The target is a peroxiredoxin from Halobacteria, with this sequence: MTDGARVTLANVGPGPDTLTLAELADPVEPTDPTTTEEPDPAYEAVVVLLHRDHHCGQCRRQVRAVADRYDEFRERGCQVVSIVPEPRERVTEWQERYDLPFPICADPDAVAGEAFDQPIRLGALGEHFDLVGRMPAALVFNVRSDDATELDAPDQDSSEAKLTLTASHRGRTTMDRPDIDDLLATVDRQA

The starting design is a 65-residue minibinder: MTEEQEIRRAKYLVERNFPSYSPKVRDLVVADYLAEGVLTDKEFFLFKHDVLEFLAVAEERERNQ

A model of the two together, with the target as the first chain:
Amino acid sequence: MTDGARVTLANVGPGPDTLTLAELADPVEPTDPTTTEEPDPAYEAVVVLLHRDHHCGQCRRQVRAVADRYDEFRERGCQVVSIVPEPRERVTEWQERYDLPFPICADPDAVAGEAFDQPIRLGALGEHFDLVGRMPAALVFNVRSDDATELDAPDQDSSEAKLTLTASHRGRTTMDRPDIDDLLATVDRQA
Amino acid sequence: MTEEQEIRRAKYLVERNFPSYSPKVRDLVVADYLAEGVLTDKEFFLFKHDVLEFLAVAEERERNQ
């Protein structure tokens, strides 16, 4: 219940205007209400990129690199979500400039960073200047089927598919980030 | 390296690399440098870059109060 994946964020990229990470595990509802087909999972994996809350050239390079190779993530059933601890207006500038093909969310109160233990450095400077020195993080979640037994009747409200954190890279510096090949290899290994 | 040697080296590196900042700010940088543990030359370069970027943000925030 206190799972960080329950955070809800304003999304300025593709997808819903309000994004709750845990809902990325939900199956896609059929568009034809007369069908009895089983819903398909929307994704098999989700990569969450936690960015820094001030001028971050490396964050911008990372999202552009992911964007350039986004089809490789999608081929693996993998969604990418970037979370920027800045006001919506600032994050909208990222989207306008880069036209990212995946969600990019504003988290001005850094709720996601706190929930996922995003690394913080420069504590002495931060205490003095009342400013937080967040470092980048990349989290890889696997979308897992529910734990319910088949002996129980199917339950639409079970939402038993959920995000399970299976790998993480918590940066020591602003440049300490997995490259695209590293992220894809991690997604492959966890599949 | 002894703890005393580590502190002397940290103060030396910070004084050389952050000369335009006040002694108070440099003392804070020393504290944060020591919190990193032992850094290679490459890691110190990255640390310096991170500190300069941080201080630039802090200065901008003070101007925009």

All structures and outcomes here come from computation, and none from experiment.

The binder meets the target with its second and third helices. From helix 2, L28 and V29 lie against target L125, D32 hydrogen-bonds to the backbone of target G123, A124 and L125, and E36 pairs with target R121. From helix 3, F54 nestles among target L122, L125, F129 and L131, while E43, D50 and E53 form salt bridges with target R172, R121 and R52, respectively. Each design is compared with the reference, the best design so far, which begins as this one.

Will E36Q, L46D and D50T together let the binder engage the target more strongly?

Result: Yes, more strongly by prediction, and this design becomes the reference. Binder positions 36 and 50 both give up salt bridges to target R121. T50 keeps a hydrogen bond to the backbone of target T174, packs against M135 and bonds through its own backbone to R52. Binder D46 retains the leucine's contact with target T173 and adds M175. The gain cannot be assigned to any one substitution from this comparison.

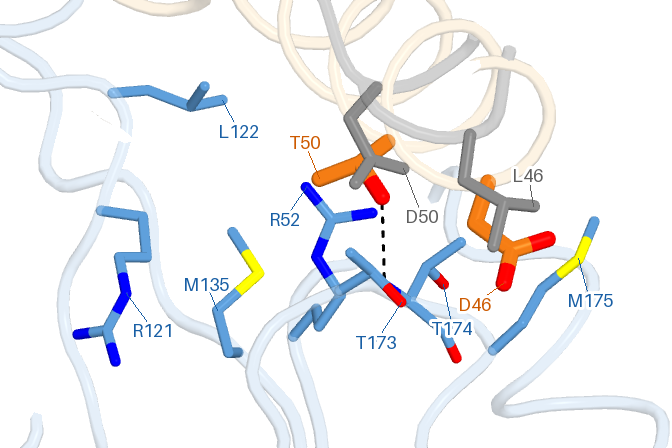
D50T and L46D near target R52, M135 and T173 to M175, with old side chains gray, new ones orange and target residues blue. Here and below, any dashes link polar atoms that lie close in one sampled model; a bond that most other predictions lack is treated as absent in the text.

Predict the consequence of L28M, E53Y and E60W for target engagement.

Result: Probably much weaker engagement, so the reference stays. Binder M28 touches the same residues as the leucine. Binder E53, however, had a salt bridge to target R52 and hydrogen bonds to G57 and T174, whereas tyrosine only rests on H55. Binder W60 loses the glutamate's links to target H55 and R90. Replacing two well-paired carboxylates with bulky rings is the likely cost, though their shares are unknown.

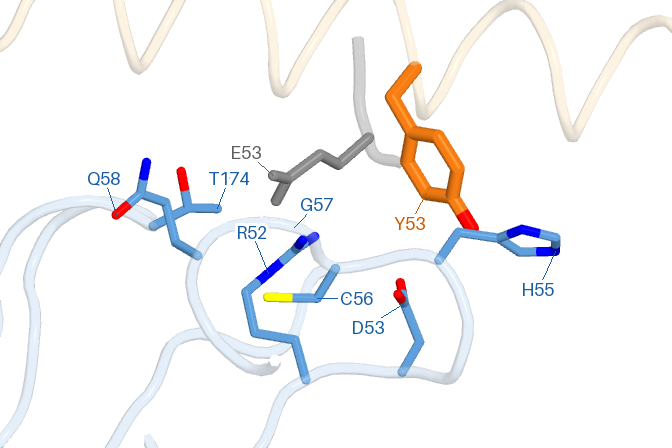
E53Y beside target R52, H55, C56, G57 and T174.

Does N64R render the binder less effective at binding the target?

Result: No; it is predicted to be about equally effective, and is not kept. Near the end of helix 3, N64 only grazes target R90. Arginine puts a like charge there, but a flexible side chain at the rim can presumably avoid much repulsion.

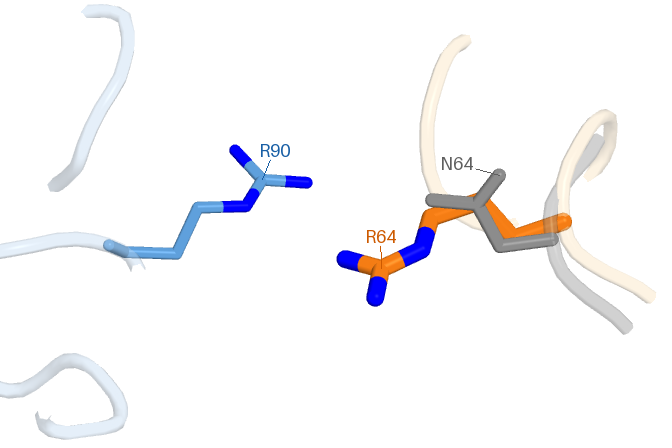
N64R near target R90.

Identify the impact of D32I on the binding strength of this binder.

Result: Predicted binding strength decreases sharply, and the design is discarded. It cannot be placed reliably on the target. Binder D32 bonds to the backbone of target G123 to L125 at the start of a helix, where exposed NH groups typically welcome a carboxylate. Isoleucine's side chain cannot accept those hydrogen bonds, which may explain the loss.

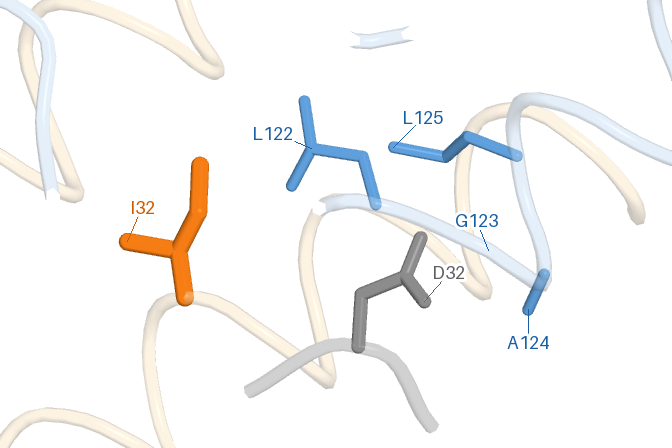
D32I, laid onto the earlier design's pose, beside target L122 to L125.

Imagine a version of this binder that differs from the reference only by F54A, A56I and E60R. How would its affinity for the target compare?

Result: Much lower predicted affinity than the reference, which stands. Binder F54 fills a largely hydrophobic patch, but alanine hardly reaches target L122 and L131. Binder I56 loses alanine's contact with target H55, and R60 forfeits the R90 salt bridge and only brushes H55. The missing ring is a plausible main cause, but it is not tested alone.

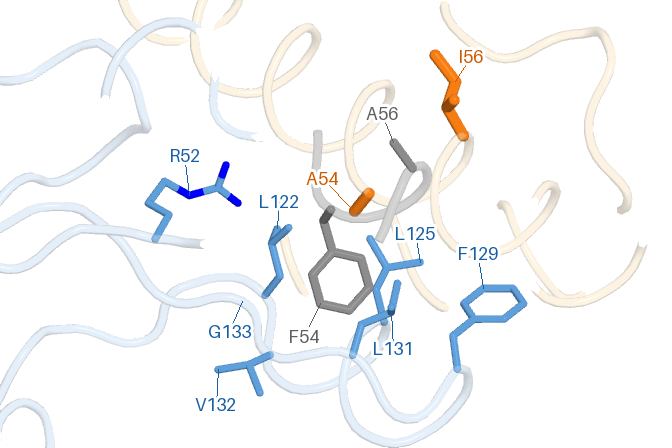
F54A and A56I, with target R52, L122, L125, F129 and L131.

Will K11R let the binder engage the target more strongly?

Result: No, about as strongly in the model, so K11 remains. This position is on binder helix 1, where neither side chain makes lasting contact with the target, and the charge is unchanged.

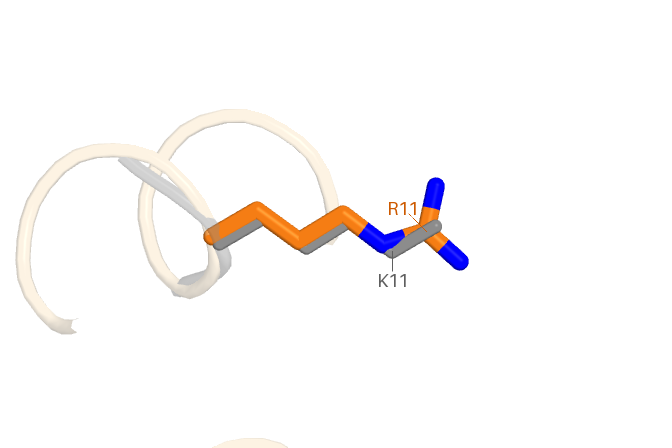
K11R, with no target residue close enough to draw.

Predict the consequence of D32N, F47V and A56F for target engagement.

Result: Probably far weaker engagement, and none of the three is kept. No dependable bound arrangement emerges. In the reference, binder D32 bonds to the target backbone, F47 touches target L122 and A56 touches target H55. Asparagine keeps aspartate's size without its charge, which could weaken those bonds, but shrinking position 47 or enlarging position 56 could also be responsible.

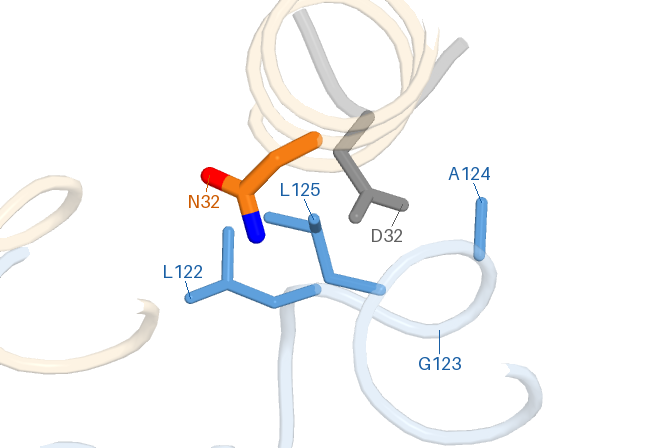
D32N, laid onto the earlier design's pose, next to target L122 to L125.

Does Q36L render the binder less effective at binding the target?

Result: No, it is predicted to be more effective, and becomes the reference. Binder Q36 only skims target R121 and R172. Leucine packs against R121, and its backbone hydrogen-bonds to R172. Arginine has a hydrocarbon stretch beneath its charged tip, which may suit a nonpolar neighbor. The design improves despite losing contacts of binder D32 with target L125 and binder V51 with target L122.

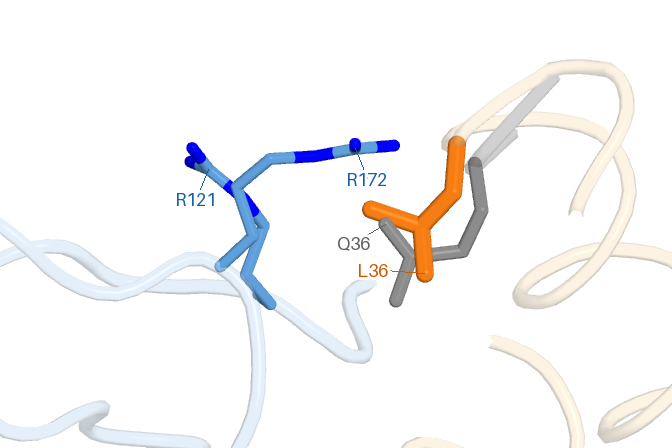
Q36L with target R121 and R172.

Identify the impact of L39K on the binding strength of this binder.

Result: Computed binding strength increases, and K39 joins the reference. In the loop between binder helices 2 and 3, L39 scarcely meets target R172, and lysine has no persistent target contact. Elsewhere, binder L36, T50 and E53 gain packing against target R172, T173 and T174, respectively. The benefit may be indirect, since the lysine's own contacts do not explain it.

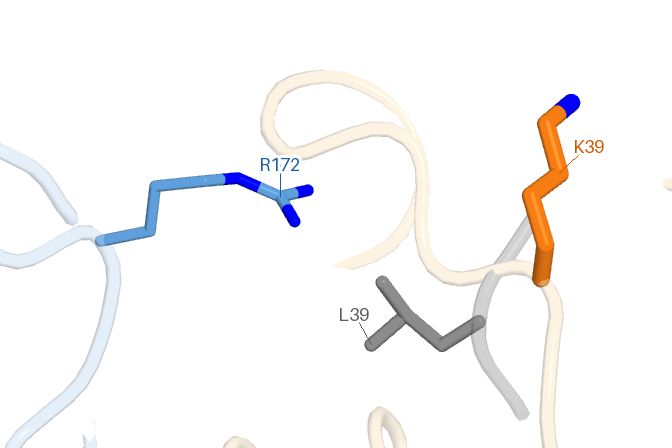
L39K near target R172.

Imagine a version that differs from the reference only by L28F. How would its affinity compare?

Result: Comparable predicted affinity, so L28 is retained. Both side chains lie against target A124, L125 and H128. This surface seems to have room for a larger hydrophobic group without rewarding it.

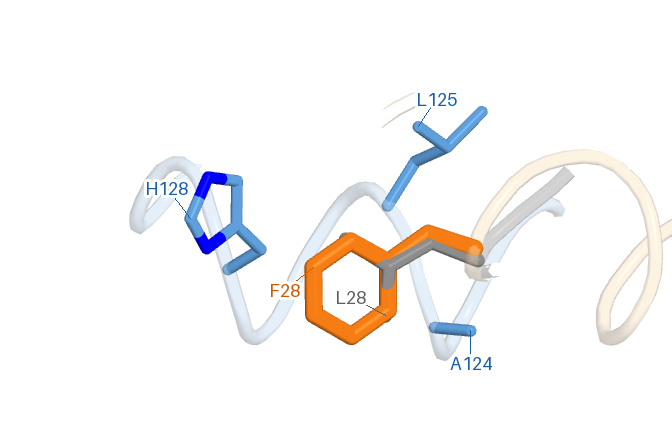
L28F against target A124, L125 and H128.

Will D46Q let the binder engage the target more strongly?

Result: No, less strongly by prediction, and D46 stays. Glutamine still packs against target T173 and M175 and even adds a hydrogen bond to T173. However, binder T50 loses its bond to target R52, and binder A56 and V57 lose contacts with target H55 and D53. The longer, neutral side chain may shift helix 3, costing more than the new bond gains.

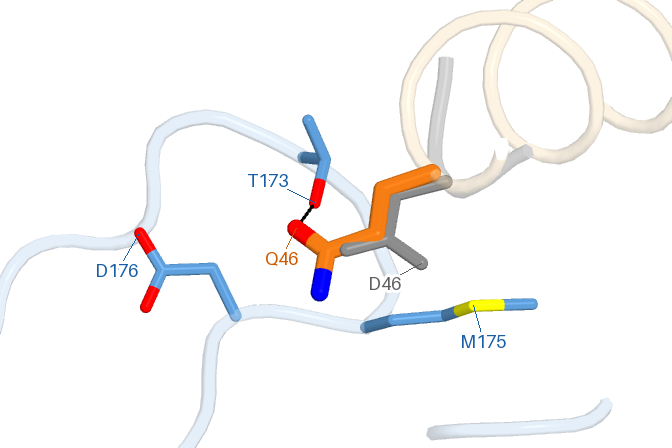
D46Q beside target T173, M175 and D176.

Predict the consequence of T50D for target engagement.

Result: Probably much weaker engagement, so T50 is kept. Restoring the starting aspartate preserves packing with target M135, T173 and T174, and hydrogen bonding to T174. But the backbone bond to target R52 disappears, the original R121 salt bridge does not return, and binder E53 loses touch with target C56 and T174. An unpaired charge may be costly in so close a fit. This suggests that D50T contributed to the first design's gain.

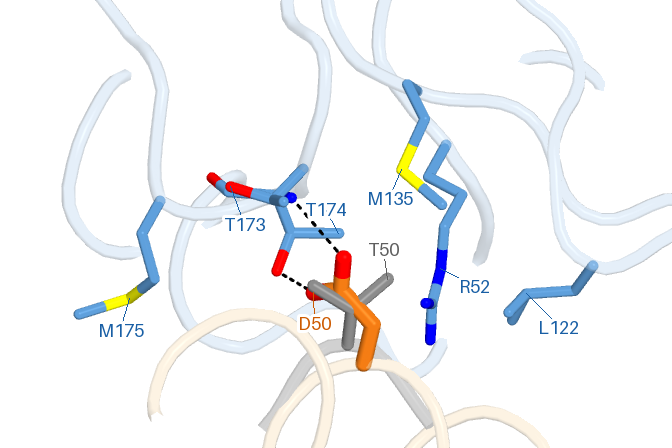
T50D among target R52, M135, T173 and T174.

Does T50V render the binder less effective at binding the target?

Result: Yes, far less effective in the model, and the reference holds. Valine has nearly threonine's shape, with a methyl in place of the hydroxyl. It keeps the backbone bond to target R52 and adds packing on R52 and L122, yet loses the hydrogen bond to the T174 backbone. Binder E53 again parts from target T174. Taken with the aspartate result, this suggests the site needs an uncharged side chain that can hydrogen-bond.

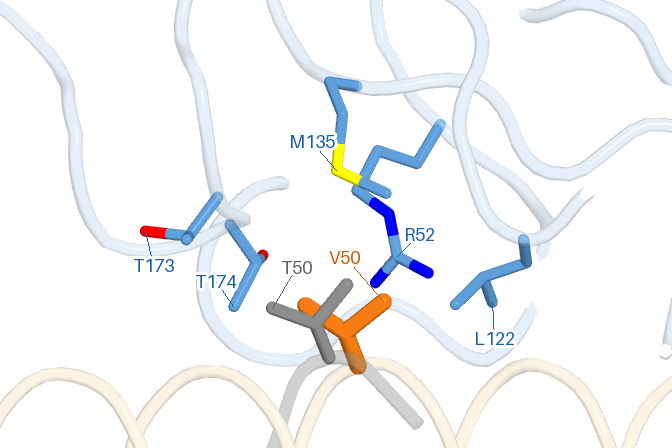
T50V with target R52, L122, M135, T173 and T174.

Identify the impact of D32M on the binding strength of this binder.

Result: Predicted binding strength falls steeply, and D32 remains. As with isoleucine, the model finds no trustworthy placement. Methionine is flexible and unbranched, so the shared problem is probably the loss of the carboxylate's bonds to target G123 to L125, more than any particular shape.

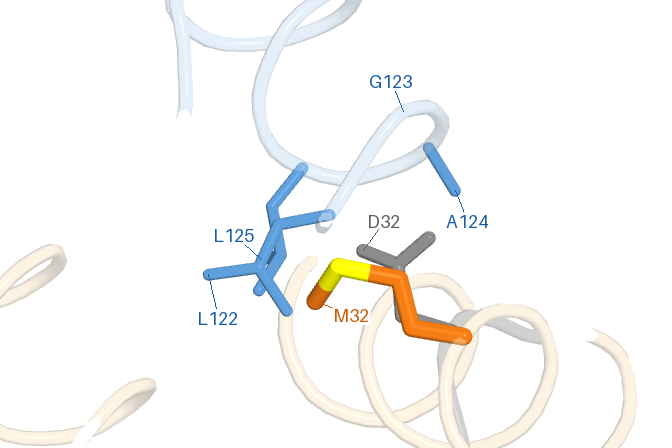
D32M, laid onto the earlier design's pose, by target L122 to L125.

Imagine a version that differs from the reference only by E62K. How would its affinity compare?

Result: Predicted affinity is roughly unchanged, and the substitution is not adopted. Late in binder helix 3, neither residue holds a contact with the target, which likely explains why reversing the charge matters so little.

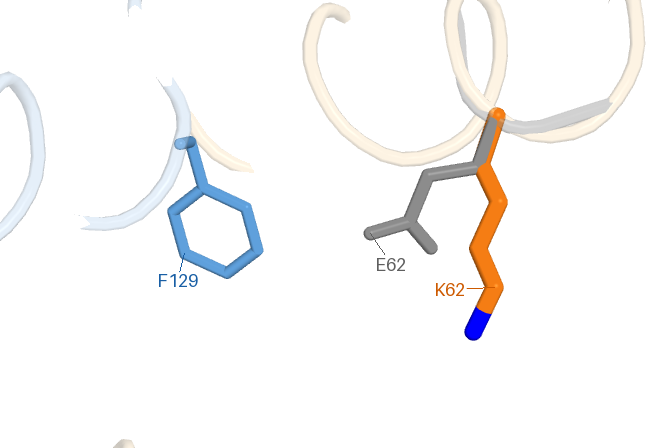
E62K near target F129.

The best design overall carries E36L, L39K, L46D and D50T. It is predicted to bind far better than the start, with a confidently modelled interface. Its sequence is: MTEEQEIRRAKYLVERNFPSYSPKVRDLVVADYLALGVKTDKEFFDFKHTVLEFLAVAEERERNQ

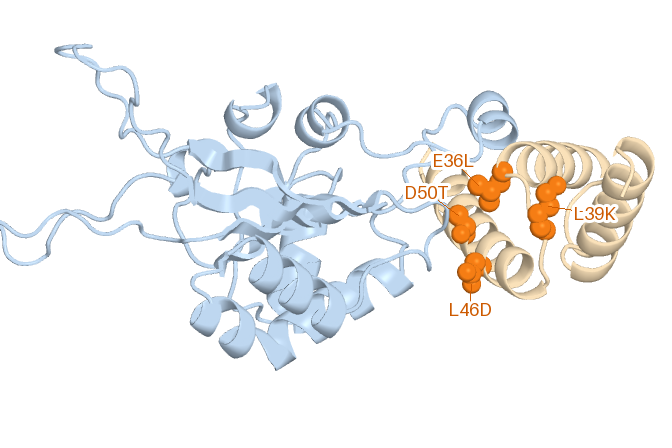
The final complex, with the target pale blue, the binder pale orange and side chains that differ from the start as orange spheres.

The predictions favor a binder with two precise polar contacts: aspartate at 32 against the backbone of target G123 to L125, and threonine at 50 against target T174. They also favor leucine over glutamine at binder position 36, beside target R121 and R172, aspartate over glutamine at 46, and lysine over leucine at 39. Binder F54 on the target's hydrophobic patch, and E53 and E60 paired with target R52 and R90, appear worth keeping, though each was changed only alongside others.

Binder position 28 accepts leucine or phenylalanine, and the substitutions tried at 11, 62 and 64 make little predicted difference. The models argue against hydrophobic residues at 32, against aspartate or valine at 50, and against trading established hydrogen bonds for extra packing.